# Replacements in an antibody Fv against a bacterial toxin

The target was a toxin from Alphaproteobacteria. Its binding site combined a helical surface, bearing both charged and hydrophobic side chains, with a stretch of loop and strand near the N-terminus.

Target sequence: MPASNLTAYRLTPAAQCDLEDIWLYTAQTWSMAQADRYTDIIEDTFDRLLFMPEMARERPEFDPPVRIHPSSRHLIIYRVEQDQLIILRVLGAGQDWQTILRAADQ

Starting Fv: VH: QVQLKESGPGLVAPSQSLSITCTVSGFSVSARSVHWVRQPPGKGLEWLGVIWADGLTLYNSALMSRLSINRDNSKSQVFLKLNSLQTDDTAIYYCARNKPGQFGSFEYWGQGTLVTVSA VL: DIQMTQSPASLSASVGETVTITCRASENVGKLLAWYQHKQGKSPQLLVYNANNLAEGVPSRFSGSGSGTQFSLKINSLQPEDFGSYYCQHSRGVPLTFGGGTKLEIK

Modelled complex:
């Protein structure tokens, strides 16, 4: 796997909302402890993507192209821009994420 | 409140296997990556490997034929196993965790456990 | 593997002095460079991450600088608790590697 010089990742406002929604849903459904644990898993995946951003292939069917990597029951949608890892969305694997992403292209 | 603590055998004979346990609290071993680092007496620190939240492992290539990292989520434990021990495997062994968002910057360390490989 | 070369290997200084420790990477590591303090009988303690960011709880007399292949840790106005060993470490790829260390002793 190619090495990376990226020092930080950044979440878009949409991705921040996605994470907040995931935390709240998990906390309401199970517990605050489970919500913390689940968001830890997602953040651990952000750290791995920062370390090895090319783990997932670019998806040219989207414009601009994105990379998609799973984390538990969610998909992390991201790109590399100007020495930063940009987290675009964190979407449920069971959602119609392809339609959601294509709508955002427009 | 994040804590890590290593426990190991102390003295082990050459050609045998080393097993060290890292017991953690304040986080789930299934939710955050854990690293292993060692320091031979009088020498510098050496990174050994990592296990990620999803169970993926990466190892230092110098040791990867002899090294494995596993975990037991129900016991909050991560295990290091090193086979075919030699005397130069004598070291203090540490487990460590990243600062969140900063992979490879180890904010939390265990106290370390000395393992001596001697006939 | 990326090799980290620290200098000096040992350094003697008095309380109140300012010292600088340097670290050179064999390849460009960007700002993916950490500094640790390691006192005998203790665990390493993170001082600096991403070349120039102080870790939580680290006194402001510590500062890191550099990028690419050349890095420095500066300790202003040395205190008695600052004596010990210091290590740089990169996180650009596997294996993560440490410098050989700098032992800072009281003069």

All structures and binding effects here were predicted by a model, and experiments might tell a different story. Numbering is sequential along each chain; antibody residues are labelled heavy or light, and the rest belong to the toxin.

At the start, the heavy chain covered the helix from Arg37 to Phe51, while the light chain met Asn5, Thr7 and Phe51. Each mutant was compared with the parent, meaning the best design up to that point.

## 1. Heavy Ser30 to Ile

Replacing heavy Ser30 with Ile left predicted affinity about the same. This CDR-H1 serine had hydrogen-bonded to Arg37, whereas isoleucine, which has no hydroxyl, only grazed Ile41. Heavy Trp52 also picked up packing against Phe51, so the lost bond was either worth little or compensated. The parent was kept.

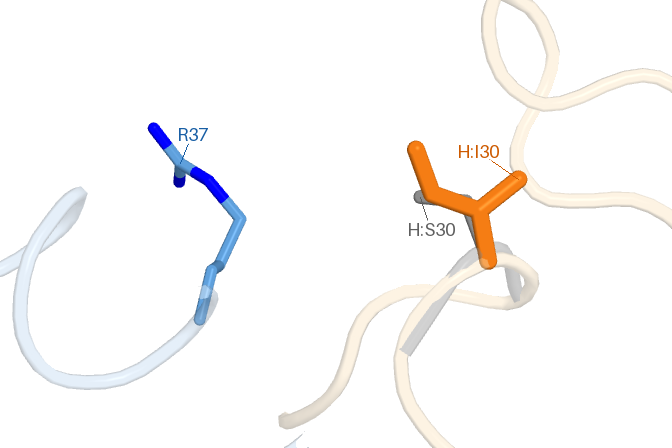
Heavy Ser30 to Ile near Arg37, with the old side chain in gray, the new one in orange and the target in blue. These views use one predicted model apiece and draw its polar contacts as dashes; the discussion ignores those that don't recur across predictions.

## 2. Heavy Leu58 to Phe and heavy Gly101 to Phe

The mutant combining heavy Leu58 to Phe with heavy Gly101 to Phe came out far behind in the prediction. The CDR-H2 leucine had lightly touched Phe51 and Met52, and the CDR-H3 glycine's backbone had hydrogen-bonded to Asp47. No reliable pose emerged with the new rings. Crowding was a possible cause, but neither replacement could be singled out.

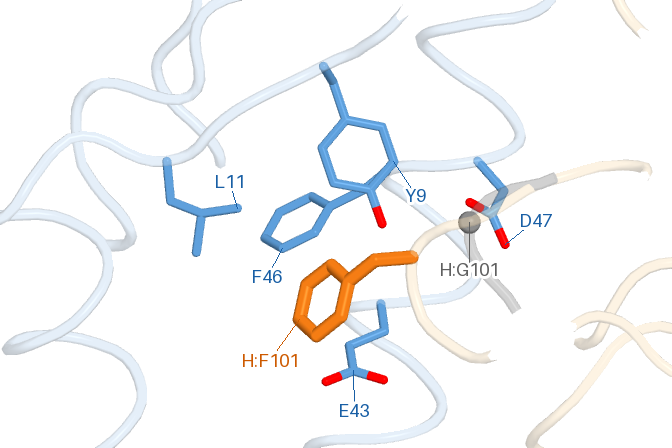
Heavy Gly101 to Phe, with target Tyr9, Leu11, Glu43, Phe46 and Asp47.

## 3. Heavy Leu58 to Ser

Changing only heavy Leu58 to Ser made predicted affinity fall sharply. The model could no longer place the antibody with confidence, a larger effect than leucine's faint contacts with Phe51 and Met52 would explain. Perhaps its hydrophobic bulk supported neighbouring antibody side chains in a way that a small, polar serine could not.

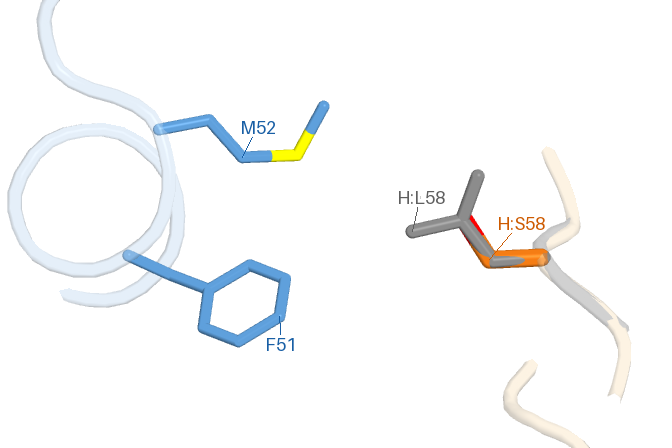
Heavy Leu58 to Ser laid onto the parent's pose, beside target Phe51 and Met52.

## 4. Heavy Val29 to His

With heavy Val29 changed to His, predicted affinity rose, and this mutant became the parent. Neither residue made steady contact with the toxin from this CDR-H1 position. Elsewhere, new packing appeared between heavy Arg32 and Asp44, heavy Ala53 and Ile41, and heavy Leu58 and Met52, while heavy Trp52 lost its packing against Asp47. The benefit therefore looked indirect, possibly a change in how the loops sat on the helix.

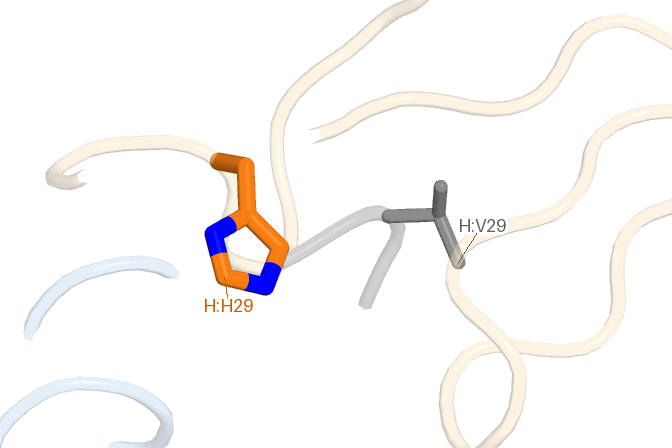
Heavy Val29 to His, with the old binder laid onto the new pose.

## 5. Light Lys31 to Arg

Light Lys31 to Arg came out level in the prediction and was not retained. Both of these long, positive side chains merely brushed Thr7 from CDR-L1. Heavy Ser33 gained a hydrogen bond to Asp44, with no evident benefit.

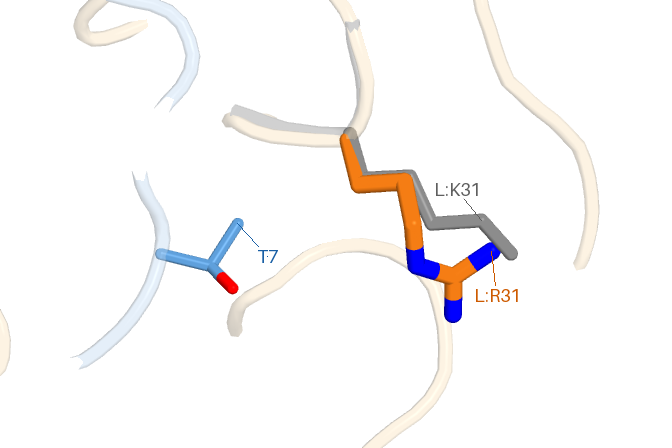
Light Lys31 to Arg next to target Thr7.

## 6. Heavy Gly101 to Tyr and light Gly93 to Trp

Pairing heavy Gly101 to Tyr with light Gly93 to Trp brought a large fall in predicted affinity. In the parent, the heavy glycine had bonded through its backbone to Asp47, and the light one, in CDR-L3, had skimmed Phe51. The mutant gave no trustworthy pose. Glycine permits tight spaces and unusual backbone angles, so either aromatic could have been hard to accommodate.

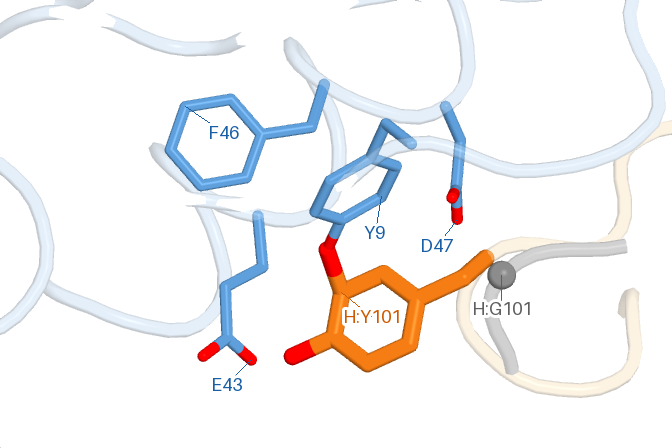
Heavy Gly101 to Tyr among target Tyr9, Glu43, Phe46 and Asp47.

## 7. Heavy Ala31 to Met

Heavy Ala31 to Met came out ahead in the prediction and was carried forward. Alanine had packed only against Ile41, while methionine kept that contact and also reached Arg37 and Asp40. Its long, flexible, nonpolar side chain probably let CDR-H1 cover more of the helix, since even charged residues offer carbon atoms to pack against.

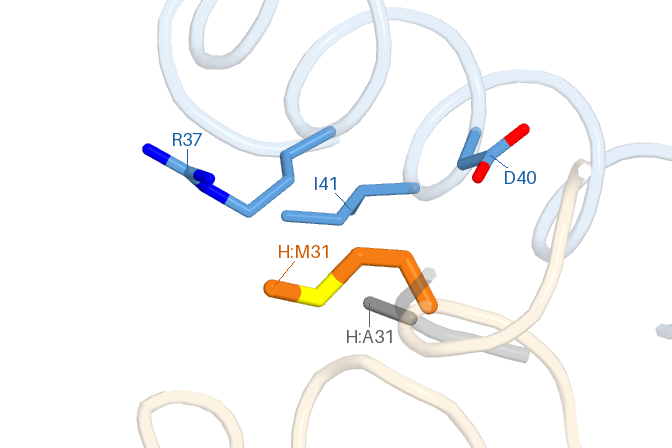
Heavy Ala31 to Met with target Arg37, Asp40 and Ile41.

## 8. Light Gly30 to Ser and light Asn50 to Val

Together, light Gly30 to Ser and light Asn50 to Val made little difference to predicted affinity. The new CDR-L1 serine lay against Asn5 and hydrogen-bonded to its backbone, where glycine had made only slight contact. In CDR-L2, valine preserved the packing against Thr7 but lost asparagine's bond to that residue's backbone. Gain and loss may have cancelled, and neither replacement was kept.

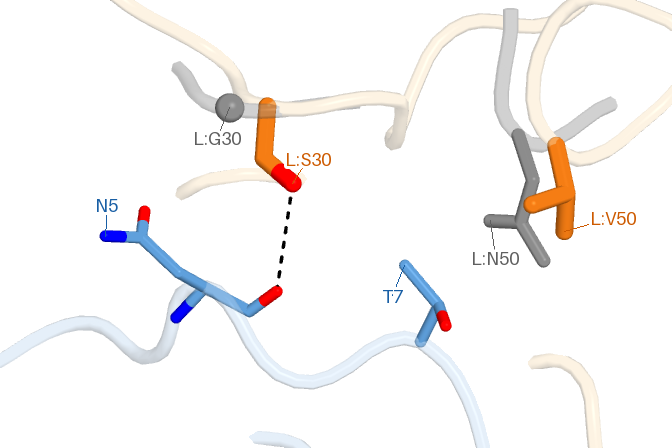
Light Gly30 to Ser and light Asn50 to Val alongside target Asn5 and Thr7.

## 9. Heavy Arg32 to Tyr

When heavy Arg32 was changed to Tyr, predicted affinity fell. This CDR-H1 arginine had formed salt bridges with Asp40 and Glu43 while resting against Asp44. Tyrosine packed against Asp40 and hydrogen-bonded to Glu43, but a neutral ring was apparently a poor substitute for a positive charge on such an acidic patch.

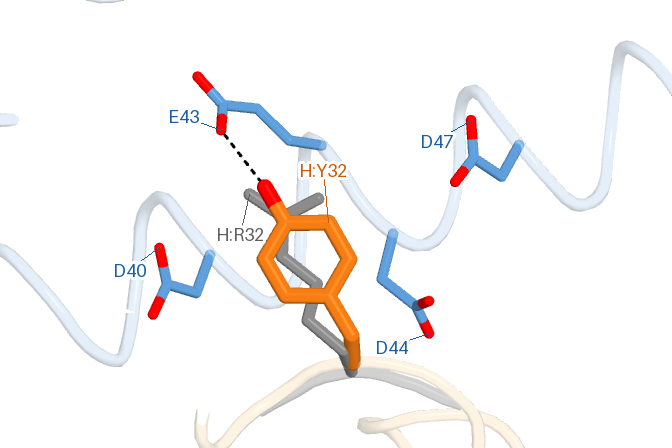
Heavy Arg32 to Tyr with target Asp40, Glu43, Asp44 and Asp47.

## 10. Heavy Arg32 to Lys

Heavy Arg32 to Lys also came out behind in the prediction. Lysine kept the salt bridge to Glu43 but made only a packing contact with Asp40. Taken with the tyrosine result, this suggested that charge alone was insufficient: arginine's broad guanidinium group can span neighbouring carboxylates more readily than lysine's compact amino group.

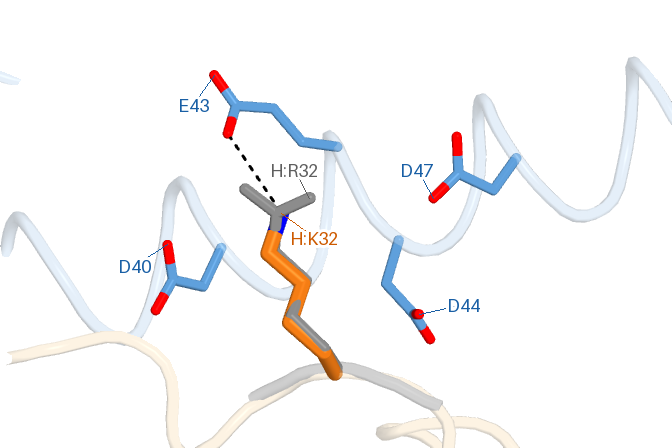
Heavy Arg32 to Lys with target Asp40, Glu43, Asp44 and Asp47.

## 11. Heavy Ala53 to Pro

Replacing heavy Ala53 with Pro put the mutant far behind in the prediction. The CDR-H2 alanine had nestled against Ile41 and Asp44 and made a backbone hydrogen bond to Asp44. Proline retained only the Ile41 contact. It has no backbone NH to donate and also constrains the loop, which likely explained the loss. New contacts from heavy Ser33 to Asp44 and heavy Phe103 to Asp47 did not make up for it.

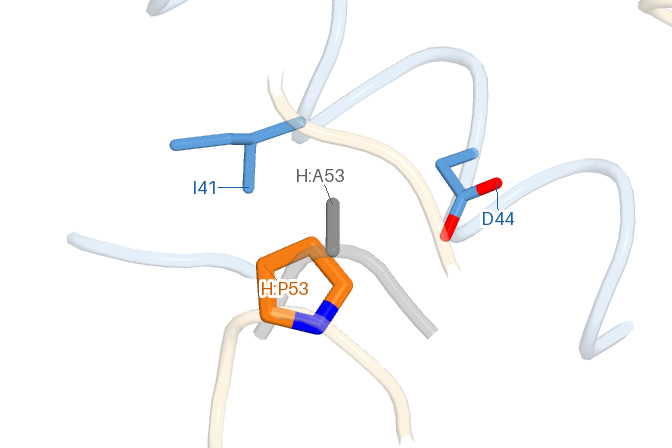
Heavy Ala53 to Pro beside target Ile41 and Asp44.

## 12. Heavy Gln102 to Gly

Heavy Gln102 to Gly left predicted affinity essentially unchanged, so the parent stayed. Glutamine had made glancing contact with Thr7 and Asp47, and glycine did likewise with Asp47 and Leu50. Despite sitting in CDR-H3, this side chain seemed to contribute little.

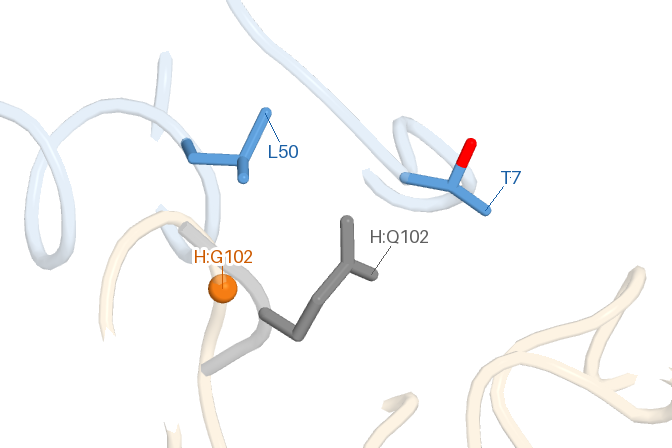
Heavy Gln102 to Gly with target Thr7 and Leu50.

## 13. Heavy Asp54 to Asn and light Gly30 to Asp

With heavy Asp54 to Asn and light Gly30 to Asp, predicted affinity fell. Neutral asparagine gave up the CDR-H2 salt bridge to Arg48 and only grazed that residue and Asp44, while heavy Leu56 also lost its packing against Arg48. The new light-chain aspartate packed against Asn5, and heavy Trp52 gained contact with Phe51 and Met52. The weakened hold on Arg48 was a plausible cause, although the replacements were not tested separately.

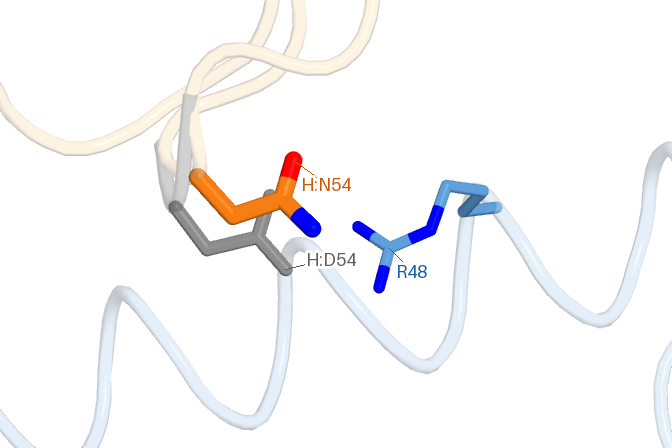
Heavy Asp54 to Asn near target Arg48.

## 14. Heavy Ser30 to Leu and heavy Asp54 to Tyr

Heavy Ser30 to Leu plus heavy Asp54 to Tyr came out a long way behind in the prediction. The serine had only brushed Arg37 in this parent, and the leucine bonded to Asp40 through its backbone. Tyrosine packed against Ile41 and Ser72 and hydrogen-bonded to the latter's side chain and backbone, but the Arg48 salt bridge was gone. Heavy His29 also gained a bond to Asp40, and heavy Trp52 met Phe51. These additions may have been worth less than the lost charge pair, though the leucine's share remained unknown.

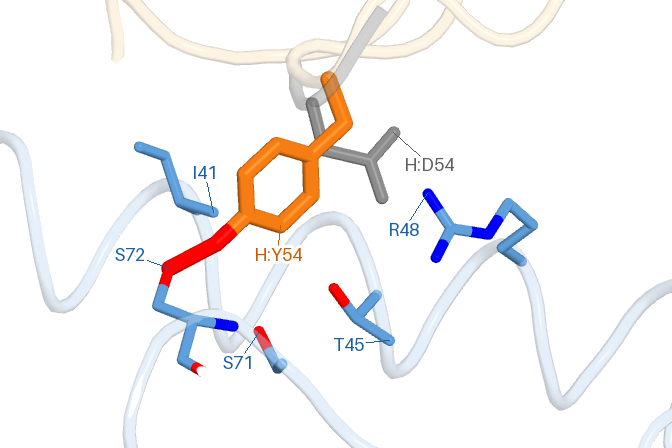
Heavy Asp54 to Tyr with target Ile41, Thr45, Arg48, Ser71 and Ser72.

## 15. Light Asn28 to Phe

Light Asn28 to Phe finished about even with the parent in the prediction and was set aside. Both residues scarcely reached Asn5 from CDR-L1, so the added hydrophobic ring apparently found little surface to cover.

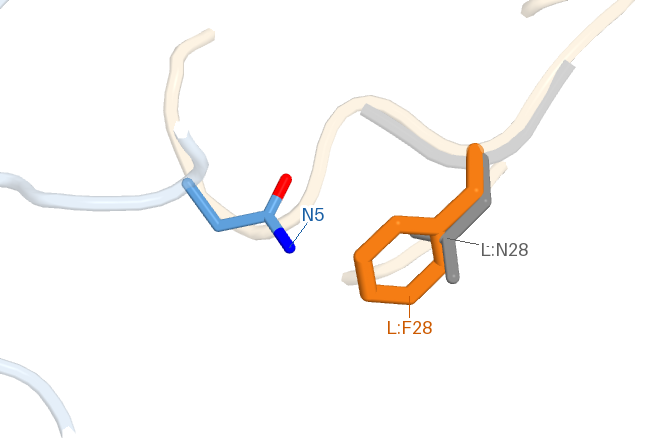
Light Asn28 to Phe near target Asn5.

## 16. Heavy Ser30 to Glu

After heavy Ser30 was changed to Glu, predicted affinity held steady, and the parent remained. A faint contact with Arg37 gave way to a hydrogen bond from glutamate's backbone to Asp40, with no salt bridge to Arg37. As with isoleucine earlier, side-chain identity seemed to matter little here.

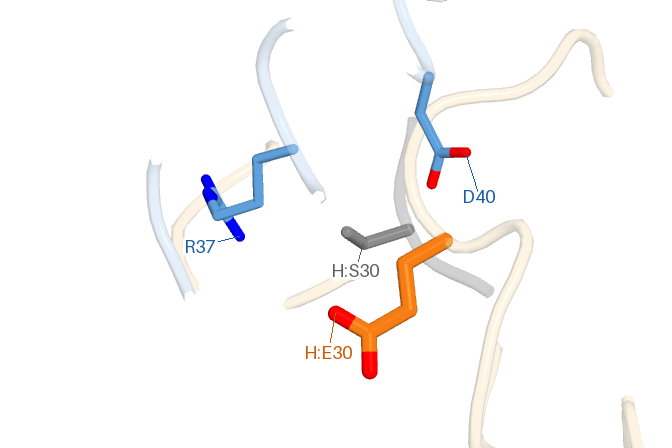
Heavy Ser30 to Glu with target Arg37 and Asp40.

## 17. Heavy Gly101 to Arg and light Leu32 to Arg

The mutant carrying heavy Gly101 to Arg and light Leu32 to Arg came out ahead in the prediction, and both replacements were kept. In this parent, the glycine had only skimmed Thr7, Tyr9, Asp47 and Leu50. Heavy Arg101 packed against Tyr9 and hydrogen-bonded to its backbone, while its own backbone bonded to Asp47. In CDR-L1, light Arg32 kept leucine's packing against Asn5 and exchanged the Thr7 contact for a bond to the Leu6 backbone.

Arginine's reach and hydrogen-bond donors probably suited the accessible backbone of this N-terminal stretch, though neither replacement could claim the gain alone. Heavy position 101 evidently had room for a large, flexible residue, so size alone at that position did not explain the earlier aromatic mutants.

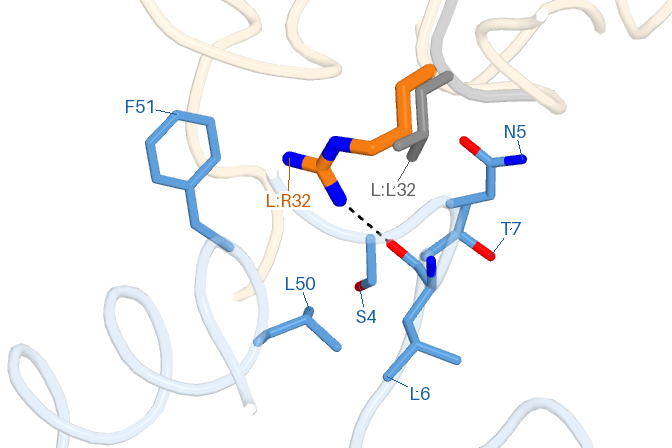
Light Leu32 to Arg with target Ser4, Asn5, Leu6, Thr7, Leu50 and Phe51.

## The resulting design and what the target favored

Mutant 17 was the best overall and came out far ahead of the starting Fv in the prediction. It carried heavy Val29 to His, heavy Ala31 to Met, heavy Gly101 to Arg and light Leu32 to Arg. In its confidently modelled interface, heavy His29 now packed against Asp40 and hydrogen-bonded to it.

Final Fv: VH: QVQLKESGPGLVAPSQSLSITCTVSGFSHSMRSVHWVRQPPGKGLEWLGVIWADGLTLYNSALMSRLSINRDNSKSQVFLKLNSLQTDDTAIYYCARNKPRQFGSFEYWGQGTLVTVSA VL: DIQMTQSPASLSASVGETVTITCRASENVGKRLAWYQHKQGKSPQLLVYNANNLAEGVPSRFSGSGSGTQFSLKINSLQPEDFGSYYCQHSRGVPLTFGGGTKLEIK

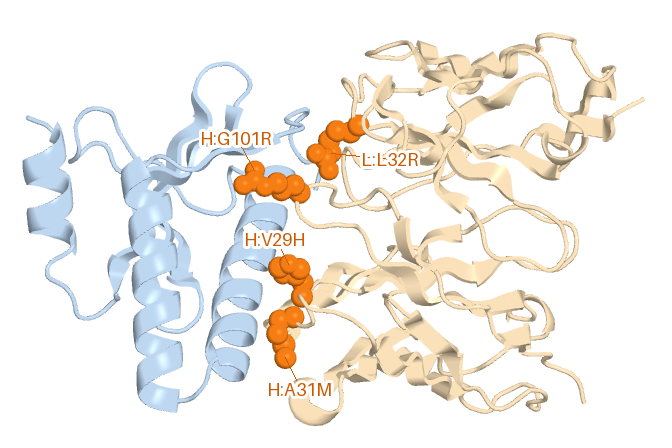
The final complex, with the target in pale blue, the binder in pale orange and side chains that differ from the start as orange spheres.

Along the helix, the predictions favored complementary charges: arginine at heavy 32 for Asp40 and Glu43, and probably aspartate at heavy 54 for Arg48. They also favored histidine at heavy 29, methionine's longer nonpolar reach at heavy 31, and a backbone at heavy 53 able to bond to Asp44. Around Phe51 and Met52, the best model placed hydrophobic heavy Trp52, heavy Leu58, heavy Phe103, light Val94 and light Leu96, of which only heavy Leu58 was varied. Toward the N-terminal backbone, arginines at heavy 101 and light 32 were favored as a pair.

The replacements tried at heavy 30 and 102 and at light 28, 30, 31 and 50 offered no evident predicted gain. The predictions argued against proline at heavy 53, serine at heavy 58, and lysine or tyrosine at heavy 32. On the weaker evidence of paired replacements, they also discouraged removing the charge at heavy 54 or adding aromatic rings at heavy 58, heavy 101 and light 93.